# Tuning a minibinder against a PhnB-like domain-containing protein

The target is a PhnB-like domain-containing protein.

Target sequence: MAAVNPYITFNGTCEEAFNFYKSVFGGDFAYIGKFKDMPSEYPMAESEKEKIMHVSLPIGNTVLMGSDAAEGFGGDYKEGNNITVSINTDSEEEATRIFNGLSTGGKVGMPLNKTFWGAYFGMFTDKFGINWMVNYDYEQK

Starting binder sequence: SKQAIKWFFQGLYRRGWQAFQGSDAIDLFKDYMYDLFRRAADAAEKQGNTELAKATRKALKSEQFRKDLDLMAEQLRKNKAADQ

Backbone model:
């Protein structure tokens, strides 16, 4: 069975973003490492050494991953609006906690609510510019 | 399937939200969403997807659909005002 695990690139804010995500989702990082933790044969600016090379946060059966864009790799970092990550939850309480936590400082699109199709659903852009949906399906087993 | 219909509706809400983020034309949002759902129902019928067409047309008559759109429009206006 294939699975999908989101990988998000930041422009220097990855550690801040993932500490935020951990505070909302709970759990512990499966890995977090900075560029300074890598063997290097080439000079690297001090600001680049503190950037996140890779971080992973298990959330249920999937893993949220991220990194910071780094100067030495061609620098094609761009923020877009074309991806949204959907979060399925097990209860109204979980959906509410995650929605309220993750949307803090962000921009709400659809307030968490029972929609016309009966799901407890909301969507927003978080304070780091990442788009999310939070969903709970009543009696959907 | 019923789950695929729910994913479809989530997608239509996302489409509307994306289309009107930061827009000067938020007053047109609800009309846009009603038109989108009408076109989606017509397309589903042409494809022979009677279940989706019926569900989409039922949404167009729903008071909760209207309320959902009101909530989204309010947020669009609030977010735009905060950016100014």
């Amino acid at each position: 069975m294939a699975a999908v695990n989101p990988y998000i690139t930041f422009n220097g804010t990855c550690e801040e973003a993932f500490n935020f995500y951990k505070s909302v989702f709970g759990g512990d990082f499966a890995y977090i490492g900075k560029f300074k933790d890598m063997p290097s044969e080439y000079p690297m600016a001090e600001s680049e050494k503190e950037k996140i090379m890779h971080v992973s946060l298990p959330i249920g059966n999937t893993v949220l991953m991220g990194s910071d864009a780094a100067e030495g790799f061609g620098g094609d970092y761009k923020e877009g609006n074309n991806i949204t990550v959907s979060i399925n939850t097990d209860s109204e309480e979980e959906a509410t906690r995650i929605f309220n936590g993750l949307s803090t400082g962000g921009k709400v699109g659809m307030p968490l609510n029972k929609t016309f199709w009966g799901a407890y659903f909301g969507m927003f852009t978080d304070k780091f510019g990442i788009n999310w949906m939070v969903n709970y399906d009543y009696e959907q087993k | 399937s019923k789950q695929a219909i729910k994913w479809f509706f989530q997608g239509l809400y996302r489409r509307g939200w994306q289309a009107f983020q930061g827009s000067d034309a938020i007053d047109l949002f609800k009309d846009y969403m009603y038109d989108l759902f009408r076109r989606a129902a017509d397309a589903a019928e042409k494809q022979g997807n009677t279940e989706l067409a019926k569900a989409t047309r039922k949404a167009l008559k729903s008071e909760q659909f209207r309320k959902d759109l009101d909530l989204m429009a309010e947020q669009l206006r609030k977010n735009k005002a905060a950016d100014q």

All the structures and effects on binding described here are computed predictions, not laboratory measurements.

## 1. Y13F + F65L + D68N

Binder Y13 rests on target F116 and W117, and binder F65 also meets F116. Binder D68 touches target M110 and T115 and hydrogen bonds to N113 and the F116 backbone. Gain, loss or no change from Y13F + F65L + D68N?

Essentially no change is predicted, so the starting design stays. F13 adds target M110, L65 still meets F116, and N68 bonds to the target backbone at K114 and F116. A flat result can hide swaps that cancel each other.

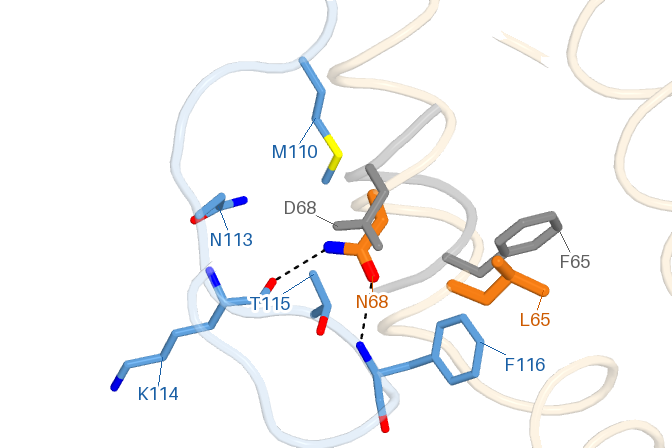
D68N and F65L near target M110 and N113 through F116, with old side chains gray, new ones orange and target residues blue. The close-ups each come from a single predicted structure, whose polar contacts are dashed; some don't hold up in repeat predictions, and the text doesn't count them.

## 2. Q3L + K6L + N79D

Binder Q3 grazes target D137 and Q140, K6 lies against target W117, and N79 touches target K107 while bonding to the V108 backbone. What happens to affinity with Q3L + K6L + N79D?

Predicted affinity falls sharply, and the swaps are dropped. The binder can no longer be placed reliably on the target, leaving no new contacts to explain the loss.

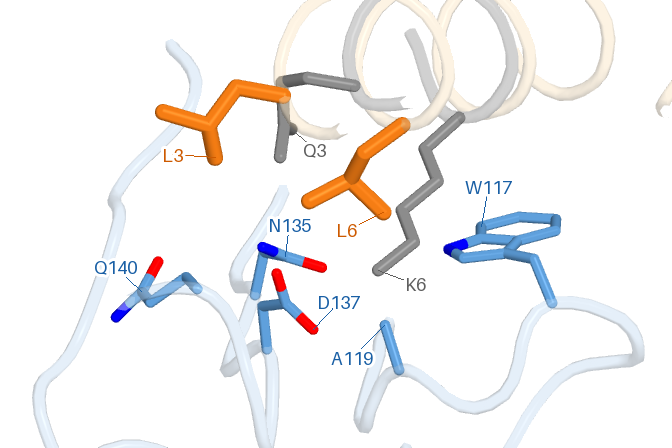
K6L and Q3L beside target W117, N135, D137 and Q140.

## 3. D68N

Binder D68, on helix 4, sits against target M110 and T115, bonding to N113 and the F116 backbone. Should D68N alone be a priority when choosing binders to make?

Yes, predicted binding rises, and this becomes the best design so far. N68 keeps target M110 and bonds to the K114 backbone, while binder Y13 gains target M110 and F121. Unlike aspartate, asparagine can donate a hydrogen bond to a backbone carbonyl, which may suit this loop. The other swaps in trial 1 apparently offset that benefit.

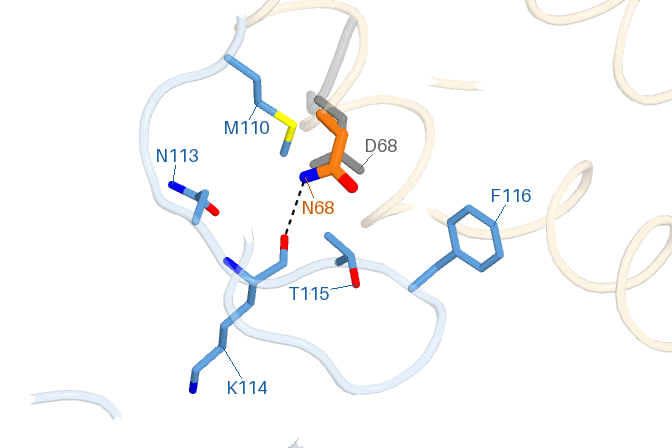
D68N beside target M110, N113, K114, T115 and F116.

## 4. A59L + S62E + D83M

Binder A59 sits against target F116, which binder S62 only brushes, and binder D83 forms a salt bridge with target K107. Is binding stronger or weaker with A59L + S62E + D83M?

Much weaker in the prediction, with no dependable bound arrangement, so the swaps are discarded. Crowding at F116 and removal of the salt bridge are both plausible causes, but this trial cannot separate them.

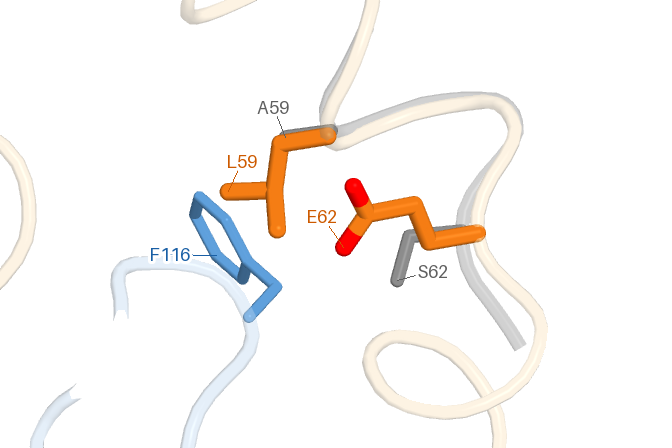
A59L and S62E near target F116, with the variant laid onto the earlier design's pose.

## 5. W7R + Y13M + W17V

On binder helix 1, W7 has no lasting target contact. Y13 touches target M110, F116, W117 and F121, and W17 covers target G109, M123 and F124. Does W7R + Y13M + W17V raise binding?

It does in the prediction, and all three swaps join D68N in the best design so far. R7 forms a salt bridge with target D137, M13 meets target M110 and W117, and V17 retains target G109 and M123. Binder Q21 also reaches target K107. Smaller side chains may let the helix settle more comfortably, though this trial credits no single swap.

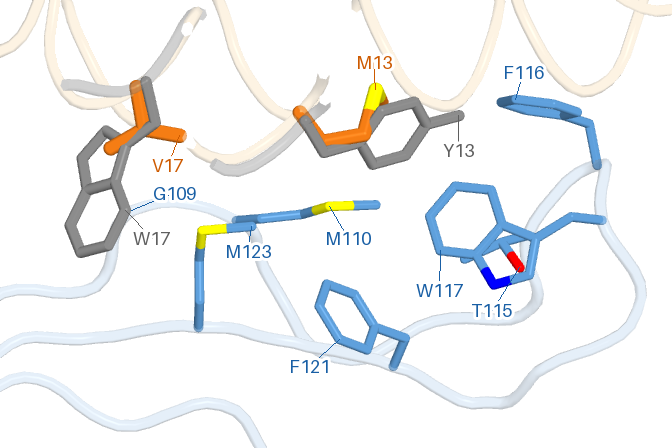
Y13M and W17V against target G109, M110, F116, W117, F121 and M123.

## 6. V17Y

Binder V17 lies over G109 and M123, both in target strands. Is the V17Y variant a stronger binder than the best design so far?

No, it is predicted to be weaker, so valine stays. Tyrosine touches the same residues and binder L71 gains target N113, but binder Q21 loses target K107. The larger ring may prop this end of the helix away from the target.

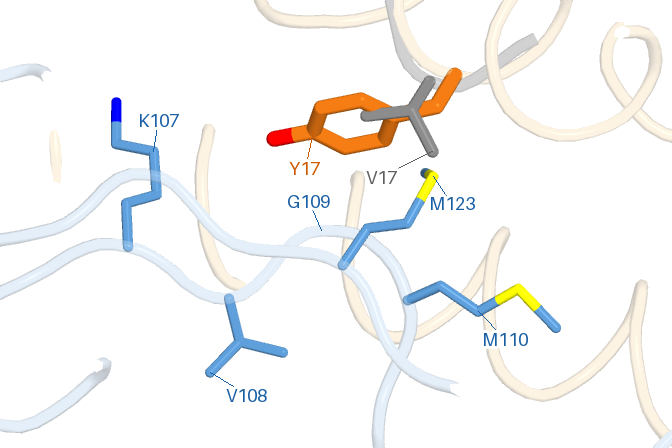
V17Y near target K107, V108, G109, M110 and M123.

## 7. Q18R + F65L

Binder Q18 hydrogen bonds to the backbone of target N81, and binder F65 leans on target F116. Gain, loss or no change from Q18R + F65L?

A predicted loss, and neither swap is kept. R18 only skims N81, while L65 stays on F116 and binder M13 reaches it too. The cost could come from the missing hydrogen bond, the missing aromatic ring or both.

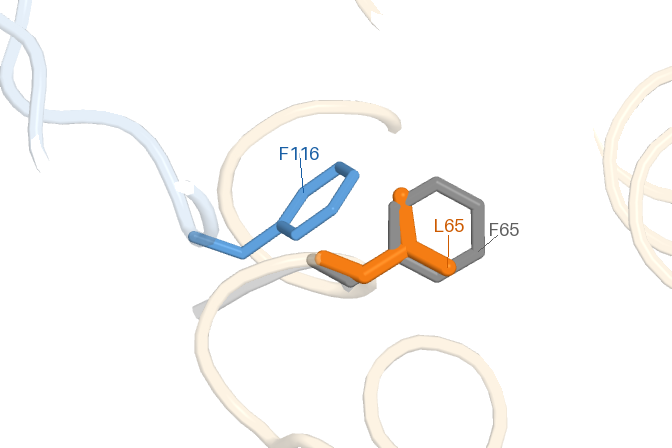
F65L beside target F116.

## 8. F65I

Binder F65 offers target F116 an aromatic partner. What happens to affinity when F65I is introduced alone?

Computed affinity falls, so phenylalanine stays. I65 still touches F116, as binder M13 now does. Binder R14 gains a bond to the target N81 backbone but packs less against T84, and binder Q18 loses its N81 bond. A branched side chain probably fits F116 less well than a flat ring.

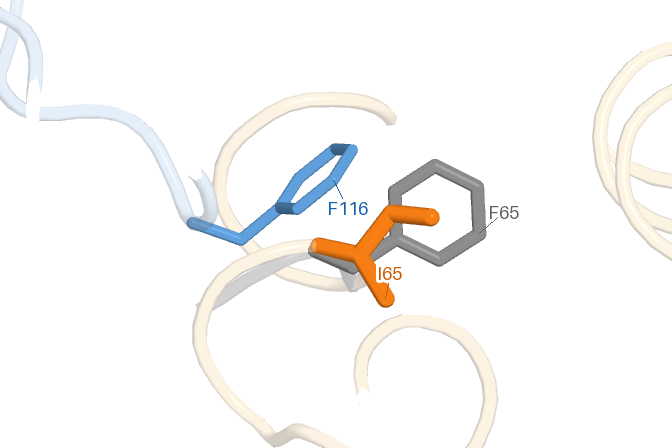
F65I next to target F116.

## 9. A59I

Binder A59, on helix 3, meets target F116 with just a methyl group for a side chain. Does A59I deserve priority?

No, predicted binding falls, and alanine remains. I59 still touches F116, and binder M13 gains that contact, so no lost interaction explains the result. There may be too little room here, which would also fit the trial containing A59L.

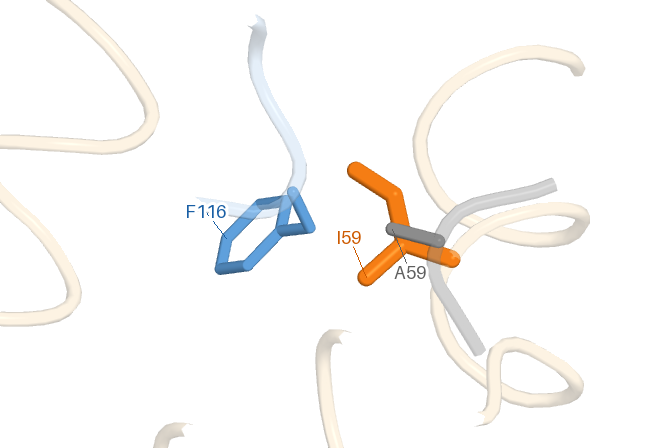
A59I beside target F116.

## 10. R38K + Q47K

Binder R38 and Q47 sit on helix 2, and neither touches the target consistently. Is binding stronger or weaker with R38K + Q47K?

Stronger, according to the prediction, and both swaps enter the best design so far. Neither lysine makes a lasting target contact, so the interface does not explain the gain.

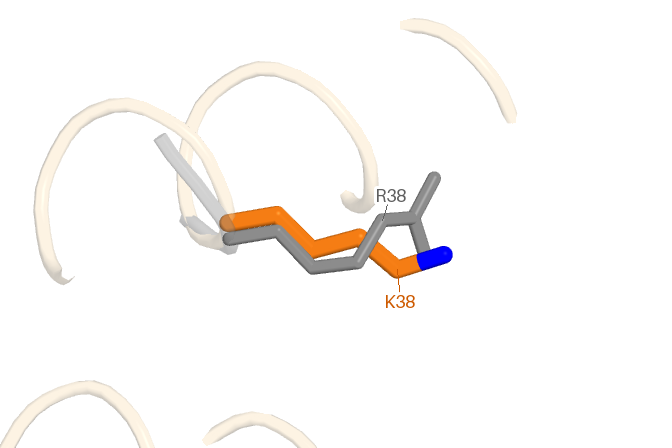
R38K, with no target residue close enough to draw.

## 11. V17W

Binder V17 touches target G109 and M123 from a position that originally held tryptophan. Does restoring it with V17W raise binding?

It doesn't; it lowers predicted binding greatly, and valine stays. W17 adds target F124 and binder N68 regains target M110, but binder Q21 loses target K107, just as with V17Y. Both results suggest that a large ring fits poorly here, even when it touches more of the target.

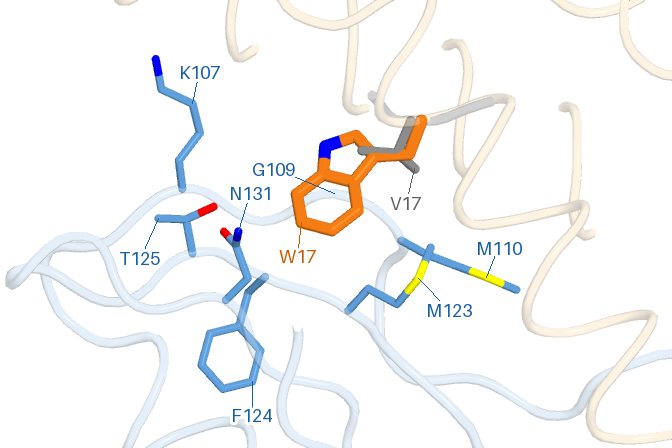
V17W among target K107, G109, M110, M123 and F124.

## 12. T56L

Binder T56 lies on helix 3 without a persistent target contact. Is the T56L variant a stronger binder than the best design so far?

Yes, it is predicted to be stronger, and the swap is carried forward. L56 also stays off the target, so contacts offer no explanation. Leucine favors helices more than threonine does and might steady the one carrying binder A59.

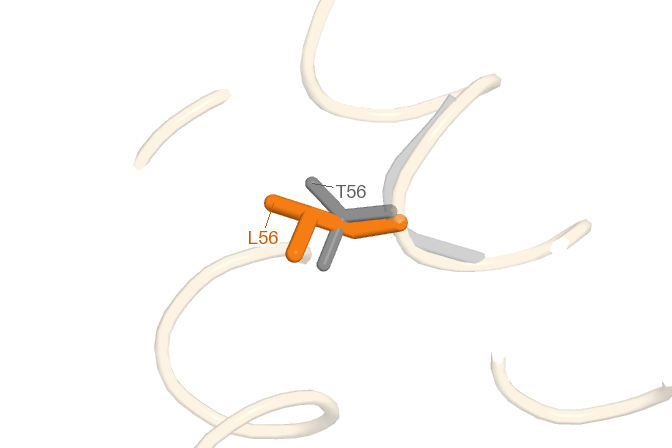
T56L, with no target residue near enough to show.

## 13. F9W

Binder F9 nestles against the target's aromatic loop pair, F116 and W117. Gain, loss or no change from F9W?

A computed loss, so F9 is retained. W9 touches both rings, but binder Q10 loses W117, and binder M13, which meets F116 in the best design so far, loses that contact. The bigger ring seems to displace its neighbors.

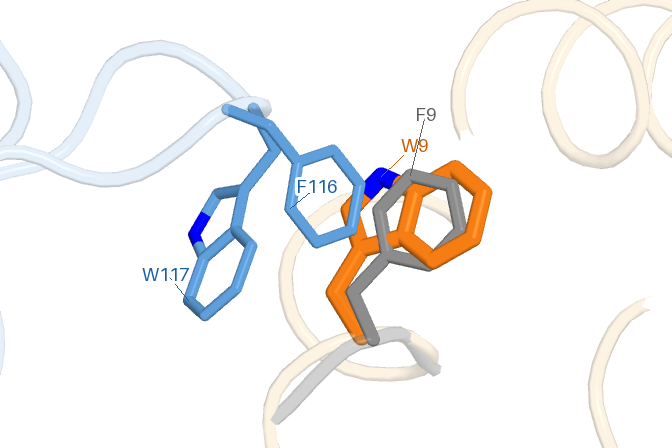
F9W against target F116 and W117.

## 14. M13F + R14V + Q75V

Binder M13 touches target M110, F116 and W117, and Q75 meets target V108 and P111. Binder R14 hydrogen bonds to target T84 and the N81 backbone while lying along M123 and M133. What happens to affinity with M13F + R14V + Q75V?

Predicted affinity drops steeply, and nothing is kept. F13 holds the same partners, V75 adds target G109, and binder N68 and L71 gain contacts. V14 retains M123 and M133 but loses arginine's hydrogen bonds, a plausible cause that this trial does not isolate.

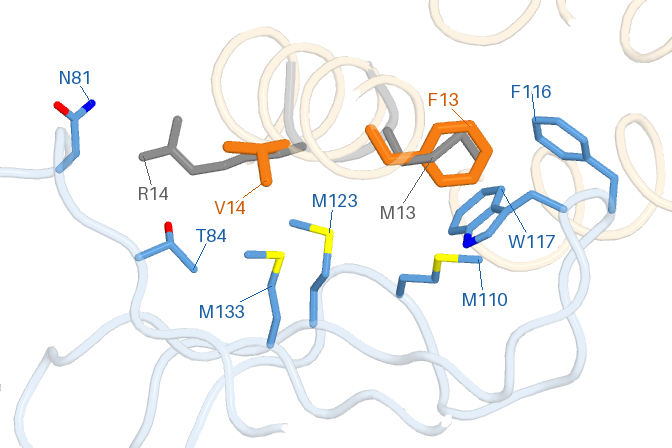
R14V and M13F near target N81, T84, M110, F116, W117, M123 and M133.

## 15. R14L + Y34I

Binder R14 spans the target's polar N81 and T84 and its nonpolar M123 and M133, while binder Y34 has no regular target partner. Should R14L + Y34I be a priority?

No, binding is expected to fall, and both swaps are set aside. L14 keeps only the methionines, and I34 remains off the target. Leucine probably replaces just the greasy part of arginine, although Y34I could also matter.

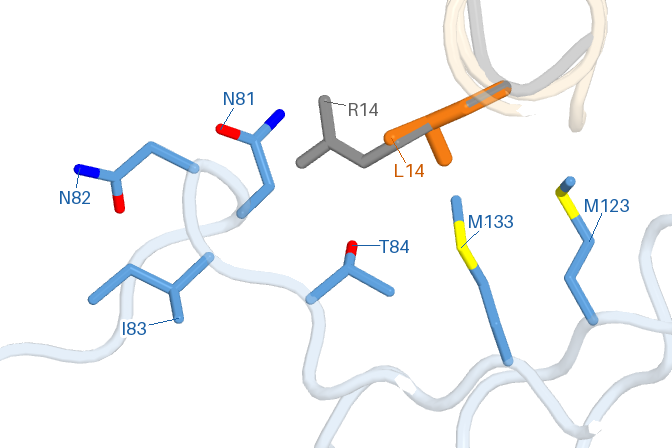
R14L beside target N81 through T84, M123 and M133.

## 16. F37I + F65Y

Binder F37 and F65 press on target F116 from helices 2 and 4. Is binding stronger or weaker with F37I + F65Y?

Far weaker, as modelled, so both phenylalanines stay. I37 loses the target, while Y65 keeps F116. Binder K58 and S62 now touch F116, but M13 leaves it and Q10 leaves target W117. The pocket around F116 appears to rearrange, through either swap or both.

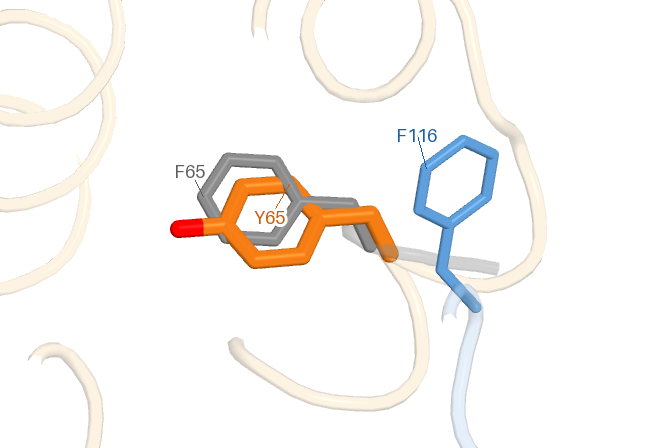
F65Y next to target F116.

## 17. F9A + A59S + D83P

Binder F9 touches target F116 and W117, A59 meets target F116, and D83 pairs with target K107. Does F9A + A59S + D83P raise binding?

It doesn't; predicted binding falls a long way, and the swaps are dropped. A9 and S59 keep their partners, but P83 loses the salt bridge and binder Q10 loses target M133. Less buried surface, a polar group beside F116 and the missing charge pair could each contribute.

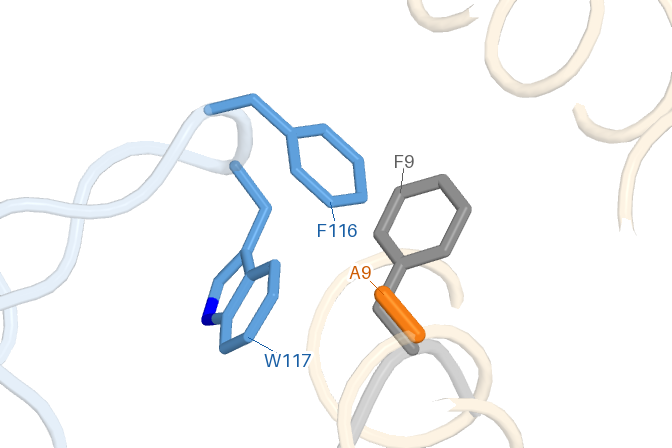
F9A beside target F116 and W117.

## 18. F9I + R14E

Binder F9 rests on target F116 and W117, while binder R14 engages target N81, T84, M123 and M133. Is the F9I + R14E variant a stronger binder than the best design so far?

No, it is predicted to be much weaker, and neither swap is kept. I9 still touches both rings and E14 still bonds to T84, but the N81 bond is gone. Binder Q10 and M13 also lose target M133 and F116, respectively. Glutamate's shorter reach and opposite charge may hurt, as may losing the ring at position 9.

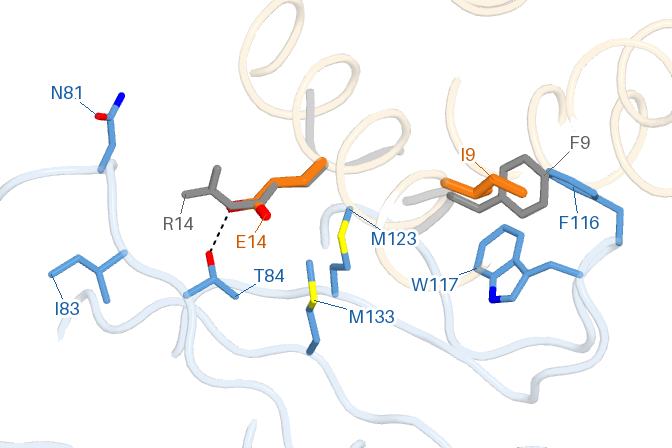
R14E and F9I near target N81, T84, F116, W117, M123 and M133.

## What this target wants from a binder

The best design overall carries W7R + Y13M + W17V + R38K + Q47K + T56L + D68N. It is predicted to bind far better than the start, with a confidently modelled interface.

Final binder sequence: SKQAIKRFFQGLMRRGVQAFQGSDAIDLFKDYMYDLFKRAADAAEKKGNTELAKALRKALKSEQFRKNLDLMAEQLRKNKAADQ

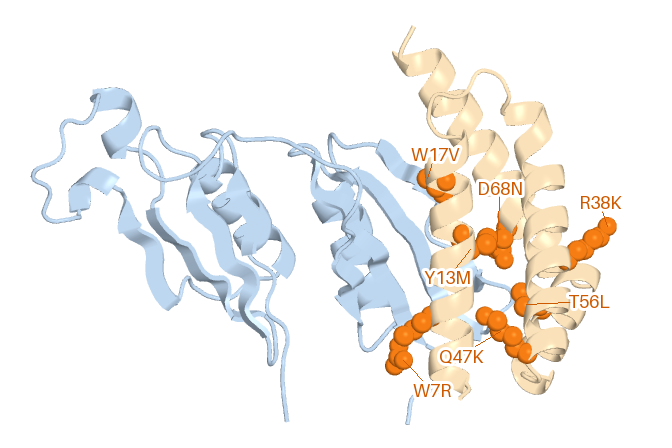
The whole final complex, with the target pale blue, the binder pale orange and side chains that differ from the start as orange spheres.

The predictions favor a snug hydrophobic pocket around target F116, lined by binder F9, M13, F37, A59 and F65, with K6, F9, Q10 and M13 covering neighboring target W117. Single swaps support phenylalanine over tryptophan at position 9, phenylalanine over isoleucine at 65, and alanine over isoleucine at 59. Over target G109 and M123, they favor a compact valine at binder position 17.

Around that core, the predictions favor hydrogen bond donors facing the target backbone. The clearest case is binder N68, which bonds to target K114 and F116. Binder Q18, Q64 and N79 also bond to backbone, R14 reaches target N81 and T84, and D83 pairs with target K107. Every variant replacing R14, Q18, N79 or D83 fares worse, though always alongside other swaps. Positions off the interface count too, as T56L and R38K + Q47K show.

The predictions argue against large rings at binder position 17, extra bulk at 9 or 59, replacing the pocket's phenylalanines, and giving up polar contacts at the rim. On this target, they favor a close fit over a bigger side chain.